Interviewer: The target is the sulfurtransferase TusB from unclassified Nitrospirota: MIVMIKSAPDTTDGALGLNLATQSGADLVLMQNGVYFAQKNRLGTFSGNVYVMDDDKRLRGLKDSDLDERAKIIDYDKLTDIITGGKKVTGMF

The starting antibody Fv, numbered sequentially along each chain, is: VH: QVQLQQSGAELVKPGASVKISCKASGVDSRILFINWVKQRPGKGLEWIGQILVYKGKTNYNGKFKGKATLTADKSSSTAYMQLSSLSSEDSAVYFCARDPYFDFDGAMAYWGQGTSVTVSS VL: DIQMTQTTSSLSASLGDRVTISCRASQDVENFLNWYQQKPDGTVKLLIYYASFLASGVPSRFSGSGSGTDYSLTISNLEQEDIATYFCQQSWYYPYTFGGGTKLEIK

Modelled complex:
């Protein structure tokens, strides 16, 4: 499963998305304010793949050195490959 | 604010075809799925299929293969559904529906106003 | 195809009541279960997604519960604006499928 998070870590929706991803063993796609989850020490016990939208990261002034080492920076072409790759996706977070 | 604007009501004869449109506005459409849903009076809701507007990829309910054809124009963020070989069973309201950025779990957060298609002899 | 069953086709209740609408899937849908409201004028709105998550702008008197094959929508403190038909829908497997709907009336 893939969980897409658009909400910041300090929001109810963002926290719910991370909890779902952790409990379901999902991969994360971080978009908009959700890219702040890719900062160090934001993911807790989550252990899946972490994908970060480059445009959203750059817009928010995050440098690559600010990110968790698991973070994989992606563009929209890579995003469409991930979301059409056969895993279920939920993105209302 | 996300809005889906559908084309107007259609009155058509049996055997003809009709093409209805759904224009998305207020959102970046690069990862936009548009779903199509049929509602006949008293029959509830039926999912017809979906299209990824940016790449034109489609998924159909097999029940509607050969009846419905989904296309899109990514430059205008507009999805189209063509219904062919119309019969009285095709008389319904047809909705388009989407999520704000994308949603492959099929939760349809935003709905168009519906397009009434009436097939009469 | 996954069949979605709403055994109650219509329901009457009073303002301020608490009602529960049931939905059963023919197989496990892994919480990929959504609830919609259709007003008498035909407009459709998402209420609940992923079995229990409240959609943006939906009043907290709406709640979803369930897992596996059995799901419920609960509406607390009924208001006049809640006159509508309620549909469940699964999004676990293609084709997506809807329940037959439950029409709610205020007496």
């Amino acid at each position: 499963m893939i969980v897409m998070i658009k909400s910041a870590p300090d929001t109810t929706d963002g926290a719910l998305g991370l909890n779902l991803a952790t409990q379901s063993g999902a991969d994360l796609v971080l978009m908009q304010n959700g890219v702040y989850f890719a900062q160090k020490n934001r993911l807790g016990t989550f252990s899946g793949n972490v994908y970060v939208m480059d445009d959203d990261k750059r817009l928010r002034g995050l440098k690559d050195s600010d990110l968790d080492e698991r973070a994989k920076i992606i563009d929209y072409d890579k995003l469409t490959d991930i979301i059409t790759g056969g895993k279920k996706v939920t993105g209302m977070f | 604010q996300v809005q889906l604007q559908q084309s107007g009501a259609e009155l058509v004869k049996p055997g003809a075809s009709v093409k209805i449109s759904c224009k998305a506005s207020g959102v970046d459409s690069r990862i936009l799925f548009i779903n199509w849903v049929k509602q006949r009076p008293g029959k509830g809701l039926e999912w017809i299929g979906q299209i990824l507007v940016y790449k034109g990829k489609t998924n159909y309910n097999g029940k509607f293969k050969g009846k419905a054809t989904l296309t899109a124009d990514k430059s205008s963020s507009t999805a189209y559904m063509q219904l062919s070989s119309l019969s009285s069973e095709d008389s319904a309201v047809y909705f388009c529906a989407r999520d704000p950025y994308f949603d492959f779990d099929g939760a349809m957060a935003y709905w168009g106003q519906g397009t009434s298609v009436t097939v009469s002899s | 195809d996954i069949q979605m069953t709403q055994t109650t086709s219509s329901l009457s209740a009073s303002l301020g009541d608490r009602v529960t609408i049931s939905c059963r899937a023919s197989q496990d849908v892994e919480n990929f279960l959504n609830w919609y409201q259709q007003k008498p004028d035909g407009t459709v709105k998402l209420l609940i997604y992923y079995a229990s998550f409240l959609a943006s702008g939906v009043p907290s008197r709406f709640s979803g519960s369930g897992s596996g094959t059995d799901y419920s929508l609960t509406i607390s403190n009924l208001e006049q604006e809640d006159i509508a038909t309620y549909f469940c829908q699964q999004s676990w497997y293609y084709p997506y499928t809807f329940g037959g709907g439950t029409k709610l009336e205020i007496k």

Designer: All the structures and outcomes here are computed predictions, not measurements.

Interviewer: What happens in the first trial, with heavy Y54R and heavy Y101H?

Designer: Heavy Y54 grazes target D77, while heavy Y101 rests against target Q32 and hydrogen-bonds to it. The pair ranks about level with the start, which remains the incumbent. The arginine forms a salt bridge with target D77, and the histidine meets target K6, bonding through its own backbone. Heavy K55 loses its hydrogen bond to target T80, so gains and losses may cancel.

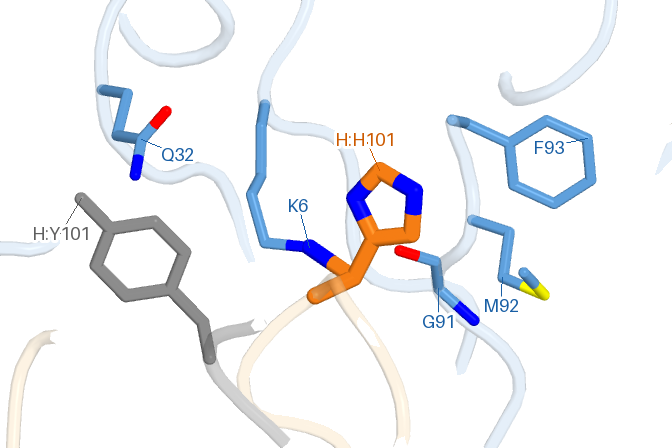
Heavy Y101H, with the old side chain gray, the new one orange, and target K6, Q32, G91, M92 and F93 blue. Only one of the repeated predictions is pictured each time, with dashes for its possible hydrogen bonds; the discussion ignores those that don't recur across predictions.

Interviewer: What about lengthening two aspartates, with heavy D28E and heavy D105E?

Designer: Heavy D28 brushes target Y76. Heavy D105, in CDR-H3, pairs backbones with target V89 and hydrogen-bonds to target T90. Predicted affinity is essentially unchanged. Heavy E28 has no lasting contact, while heavy E105 trades target T90 for closer engagement with V89. The backbone pairing survives, which may be why the extra length is tolerated.

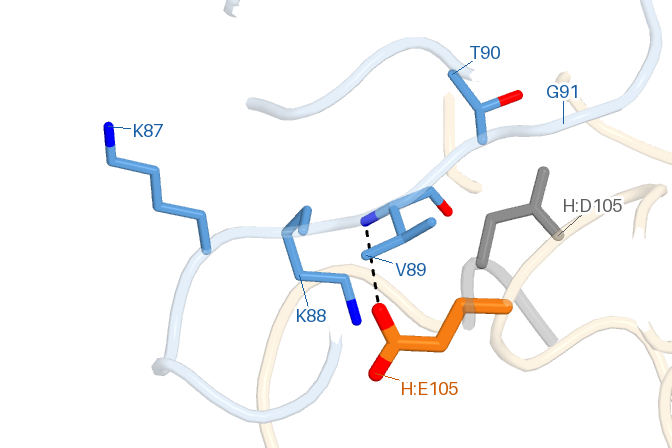
Heavy D105E beside target K88, V89 and T90.

Interviewer: How do heavy K57Y and light S91A fare?

Designer: Heavy K57 just reaches target T84, and light S91 hydrogen-bonds through its backbone to target K88. By the score, it is roughly a tie. The tyrosine lies against target T84 without evident benefit, and the alanine keeps the bond, which needs no serine hydroxyl.

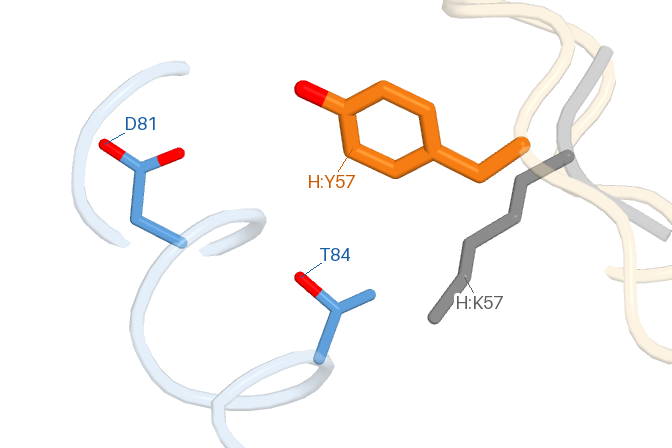
Heavy K57Y with target D81 and T84.

Interviewer: And replacing two tyrosines, with heavy Y54H and light Y96V?

Designer: They make only glancing contact, with target D77 and K88 respectively. The ranking hardly moves. Neither new residue touches the target consistently, which suggests that neither ring contributes much.

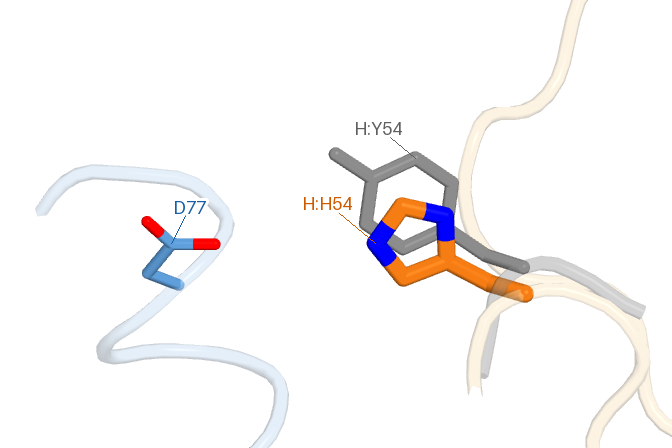
Heavy Y54H with target D77.

Interviewer: What comes of heavy D105H with light F32Y?

Designer: Heavy D105 holds target V89 and T90, while light F32, in CDR-L1, sits against target M1 and K88. This design ranks worse and is dropped. Its placement on the target is too uncertain for contacts to be read. Losing the negative charge or adding the hydroxyl could be responsible, but the trial cannot separate them.

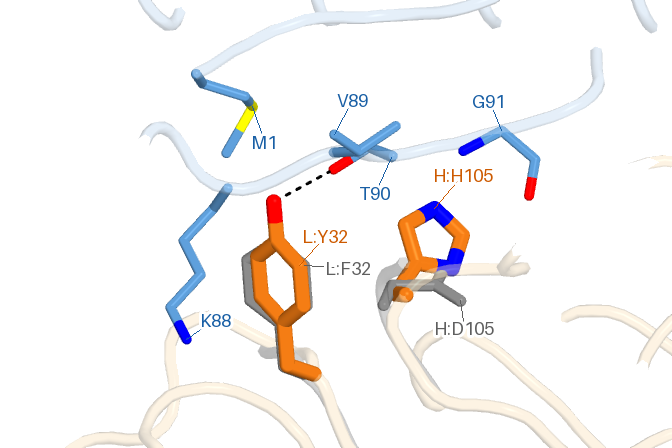
Heavy D105H and light F32Y with target M1, K88, V89 and T90.

Interviewer: What does light S91A do alone?

Designer: The serine, in CDR-L3, has that backbone bond to target K88. Predicted affinity stays about where it is. Alanine makes the same bond, so the main chain seems to do the work here.

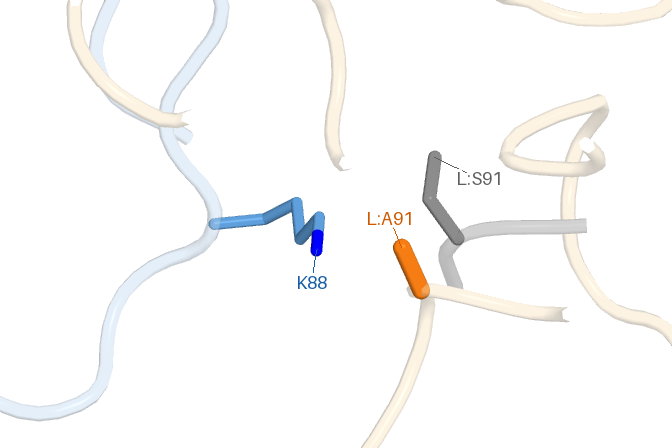
Light S91A with target K88.

Interviewer: How about heavy A107S and heavy A109D, both in CDR-H3?

Designer: Heavy A107 has no regular partner on the target, and heavy A109 skims target M92. The result is neither superior nor inferior by the score, so the start is still the incumbent. Neither new residue engages the target. Heavy F102 gains target Q32 and heavy F104 gains target M4, perhaps offset by heavy I31 leaving target L79.

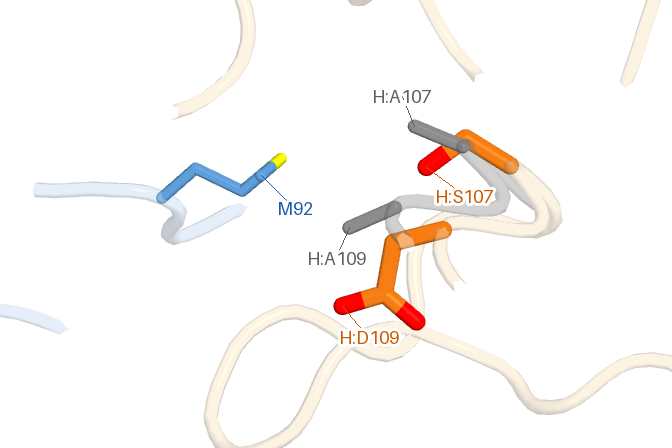
Heavy A109D and heavy A107S with target M92.

Interviewer: What follows from heavy D28I with heavy A107D?

Designer: Heavy D28, in CDR-H1, has only its faint contact with target Y76, and heavy A107 has nothing persistent. Predicted affinity increases, and this becomes the incumbent.

Neither new side chain holds the target, but contacts change elsewhere. Heavy Y101 settles against target T90 and pairs backbones with target G91, and heavy F104 reaches target M4. Meanwhile heavy I31 leaves target Y76, and heavy K55 loses its bond to target T80. The benefit is probably indirect, through how CDR-H3 sits, and neither replacement can be credited alone.

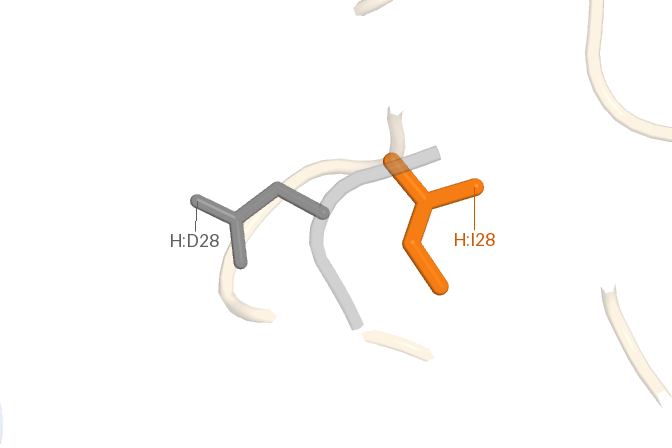
Heavy D28I, with the old binder laid onto the new pose and no target residue near enough to draw.

Interviewer: With those two carried forward, what does heavy F104L do?

Designer: In the incumbent, heavy F104 lies among target M4, K6, M31 and G91. The replacement ranks about the same. Of those partners, leucine keeps only target M31, but its backbone bonds to target Q32, and light F32 picks up target V89. These additions may compensate for the smaller hydrophobic surface.

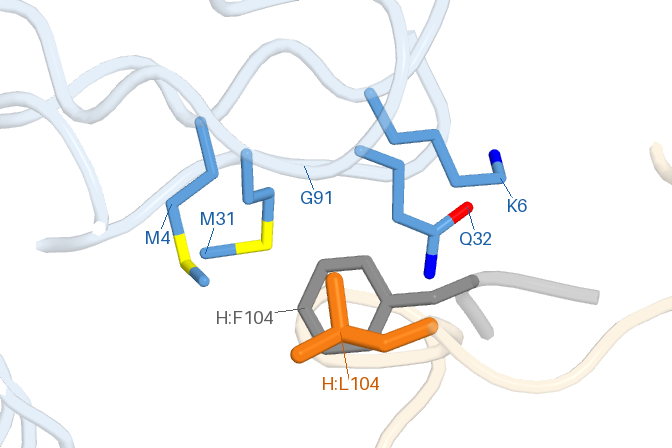
Heavy F104L among target M4, K6, M31, Q32 and G91.

Interviewer: And heavy K57S, in CDR-H2?

Designer: The lysine now leans on target T84. There is no appreciable change in predicted affinity. Serine scarcely reaches that threonine, and heavy K55 switches its salt bridge from target D77 to D81. The long side chain at heavy 57 appears dispensable in this setting.

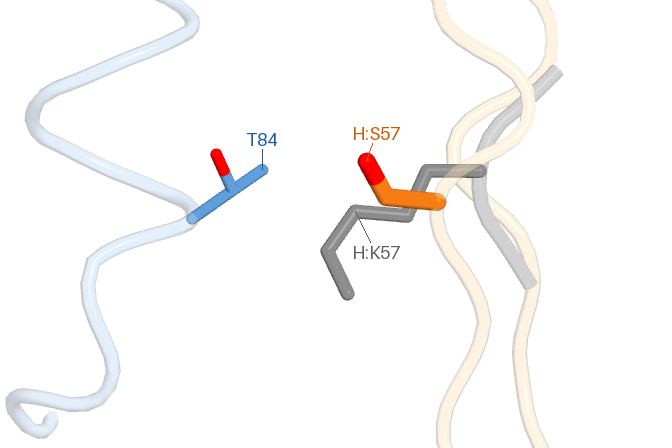
Heavy K57S with target T84.

Interviewer: What about removing two hydroxyls, with heavy Y54F and light S91A?

Designer: Heavy Y54 has no stable contact here, and light S91 still bonds to target K88. The design ranks alongside the incumbent, which stays. The phenylalanine is also unengaged and the alanine preserves the backbone bond, so neither hydroxyl seems needed.

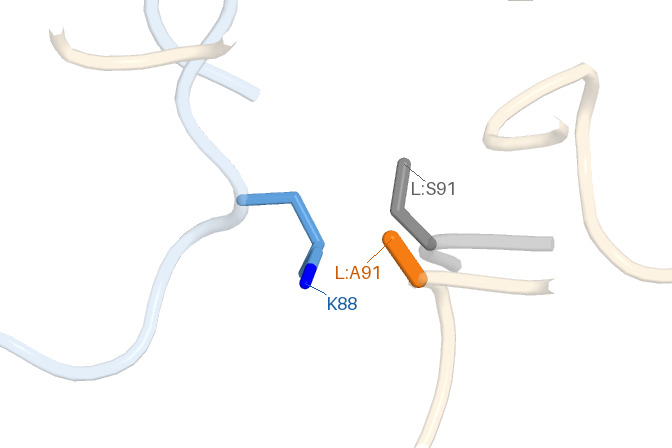
Light S91A beside target K88.

Interviewer: How does heavy L52F turn out?

Designer: This CDR-H2 leucine only brushes target T84. Predicted affinity increases greatly, and the replacement joins the incumbent. The phenylalanine covers target T80, I83 and T84, along one face of a helix. Heavy F33 also gains target I83, and heavy K57 bonds to the backbone of target T84, although heavy I31 loses target L79. The broad ring probably fills space that leucine leaves open, burying the isoleucine and the threonine methyl groups.

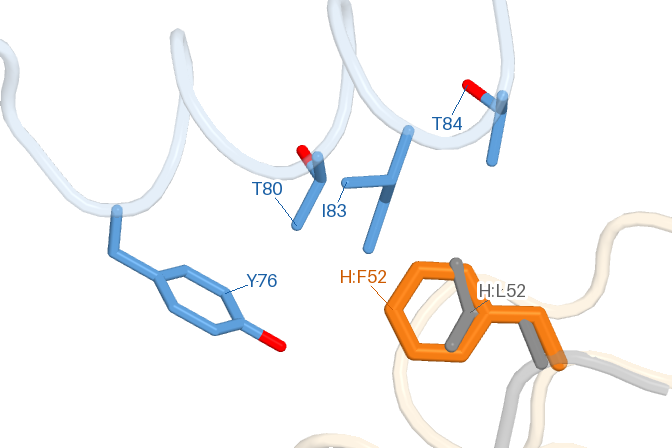
Heavy L52F with target Y76, T80, I83 and T84.

Interviewer: What if that position becomes polar, with heavy F52Q?

Designer: The ring being replaced spans target T80, I83 and T84. Glutamine is inferior by the score, so phenylalanine stays. The new side chain reaches only target T84, and the binder shifts. Heavy R30 takes over the salt bridge to target D77, while heavy K55 moves to target D81. As with leucine, incomplete coverage of the helix is the likely weakness, and the rearranged charge pairs apparently cannot make up for it.

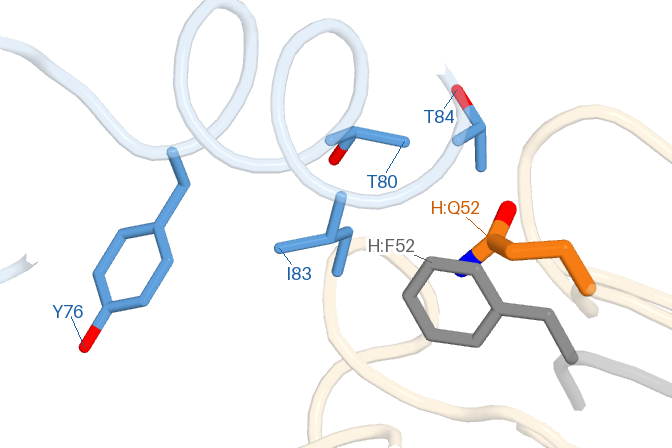
Heavy F52Q with target Y76, T80, I83 and T84.

Interviewer: Where do heavy G56S and light S91A land?

Designer: Heavy G56, in CDR-H2, has no sustained contact, and light S91 offers its backbone to target K88. They finish about even with the incumbent. The new serine finds no partner and the alanine retains the bond, consistent with an undisturbed interface.

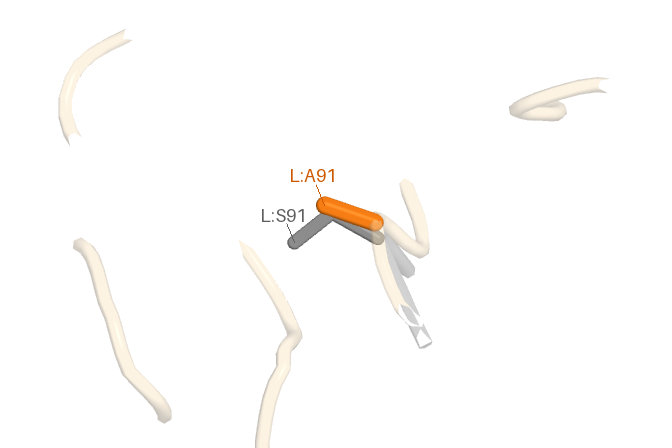
Light S91A, with no target residue near enough to draw.

Interviewer: What is the effect of heavy Y101F?

Designer: The tyrosine rests on target T90 and shares a backbone hydrogen bond with target G91. The replacement ranks far worse and is discarded. Phenylalanine touches target G91 but makes neither original interaction. Its neighbors loosen too, with heavy F102 losing target I83 and heavy F104 losing target G91.

The hydroxyl may help position CDR-H3, though the contacts do not show how. Histidine is tolerated in the first trial, but alongside another replacement and in a design that lacks this backbone pairing.

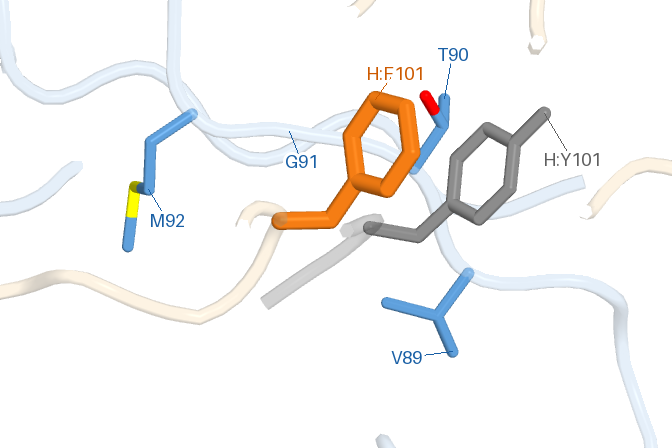
Heavy Y101F with target V89, T90, G91 and M92.

Interviewer: And heavy A109D on its own?

Designer: The alanine has no consistent target contact in the incumbent. Predicted affinity decreases, so it is not adopted. Aspartate makes no contact either, while heavy F52 slips off target I83. The effect may be indirect. The contacts do not explain why the same replacement is neutral when paired with heavy A107S in the starting design.

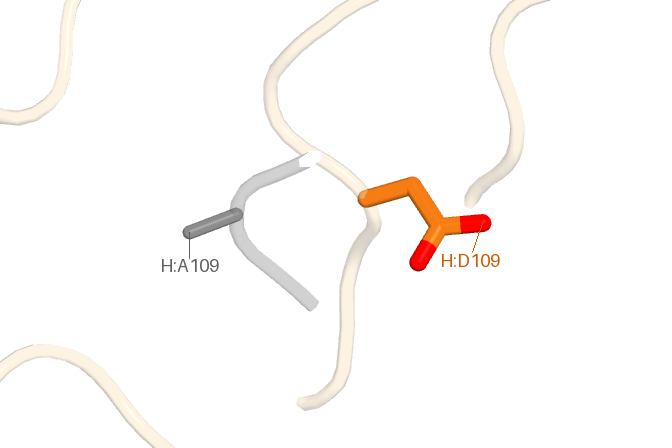
Heavy A109D, with the old binder laid onto the new pose and no target residue near enough to draw.

Interviewer: What do light A51S and light S91A give?

Designer: Light A51, in CDR-L2, does not engage the target, and light S91 has its usual bond to target K88. The ranking is practically unchanged. The new serine adds no contact and the backbone bond persists, so there is probably little to gain or lose.

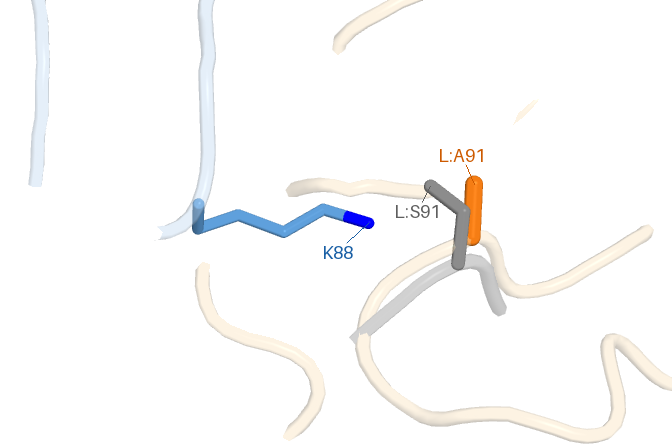
Light S91A near target K88.

Interviewer: How do heavy R30P and light F53I compare with the incumbent?

Designer: Heavy R30 lies against target Y76 and bonds to it through the main chain, while light F53 meets target F93. The pair is far inferior by the score. Both new residues still touch those partners, but the hydrogen bond disappears. Heavy I31 also loses target M31, and heavy K55 loses its salt bridge to target D77. Proline restricts the backbone and lacks an amide hydrogen, so it may disturb CDR-H1, though losing the light chain's aromatic ring could matter too.

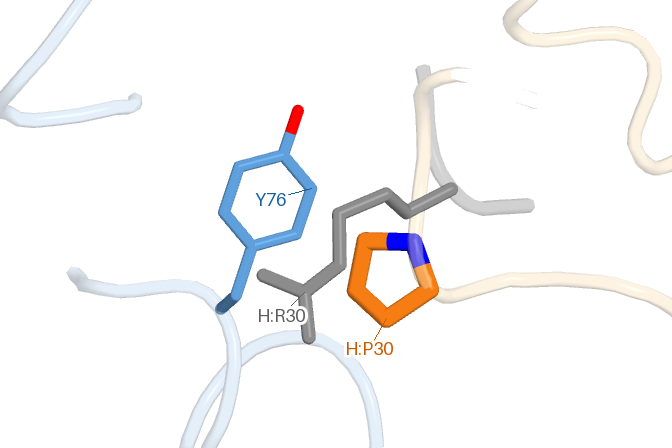
Heavy R30P with target Y76.

Interviewer: Which design is best overall?

Designer: The incumbent carrying heavy D28I, heavy L52F and heavy A107D. It ranks far better than the start, with moderate confidence in its predicted interface. Its sequence is: VH: QVQLQQSGAELVKPGASVKISCKASGVISRILFINWVKQRPGKGLEWIGQIFVYKGKTNYNGKFKGKATLTADKSSSTAYMQLSSLSSEDSAVYFCARDPYFDFDGDMAYWGQGTSVTVSS VL: DIQMTQTTSSLSASLGDRVTISCRASQDVENFLNWYQQKPDGTVKLLIYYASFLASGVPSRFSGSGSGTDYSLTISNLEQEDIATYFCQQSWYYPYTFGGGTKLEIK

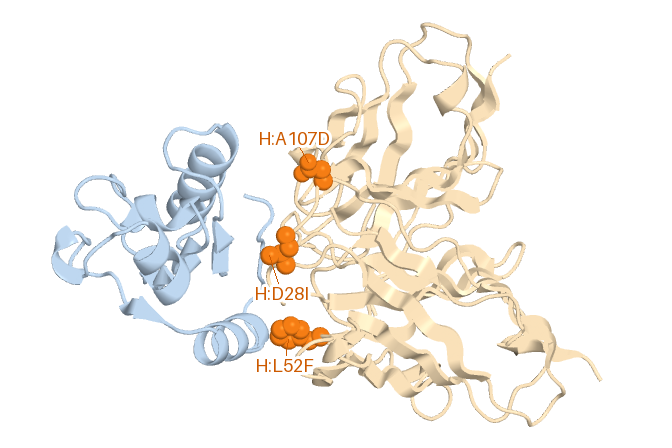
The whole final complex, with the target pale blue, the binder pale orange and the side chains that differ from the start as orange spheres.

Interviewer: What does this target want from a binder?

Designer: The predictions favor an aromatic ring over the helical patch at target T80, I83 and T84. Phenylalanine at heavy 52 ranks above both leucine and glutamine, with heavy F33 on the same patch. Along that helix, heavy R30 bonds through its backbone to target Y76, and heavy K55 supplies a positive charge for target D77.

In CDR-H3, they favor tyrosine at heavy 101, paired with the backbone of target G91. Hydrophobic side chains follow, with heavy F102 on target I83 and V89, and phenylalanine or leucine at heavy 104 on target M31. Heavy I28 and D107 are favored as a pair, apparently by an indirect route.

The light chain adds aromatic contacts, with light F32 and W92 on target K88, and light Y49, Y50 and F53 on target M92, L20 and F93 respectively. Light 91 contributes through its backbone and accepts serine or alanine, while heavy 54 and 57 also tolerate change.

In the final setting, the predictions disfavor glutamine at heavy 52, removing the hydroxyl at heavy 101, and aspartate at heavy 109. They also count against heavy R30P with light F53I and, in the starting design, heavy D105H with light F32Y, although those warnings apply only to the pairs.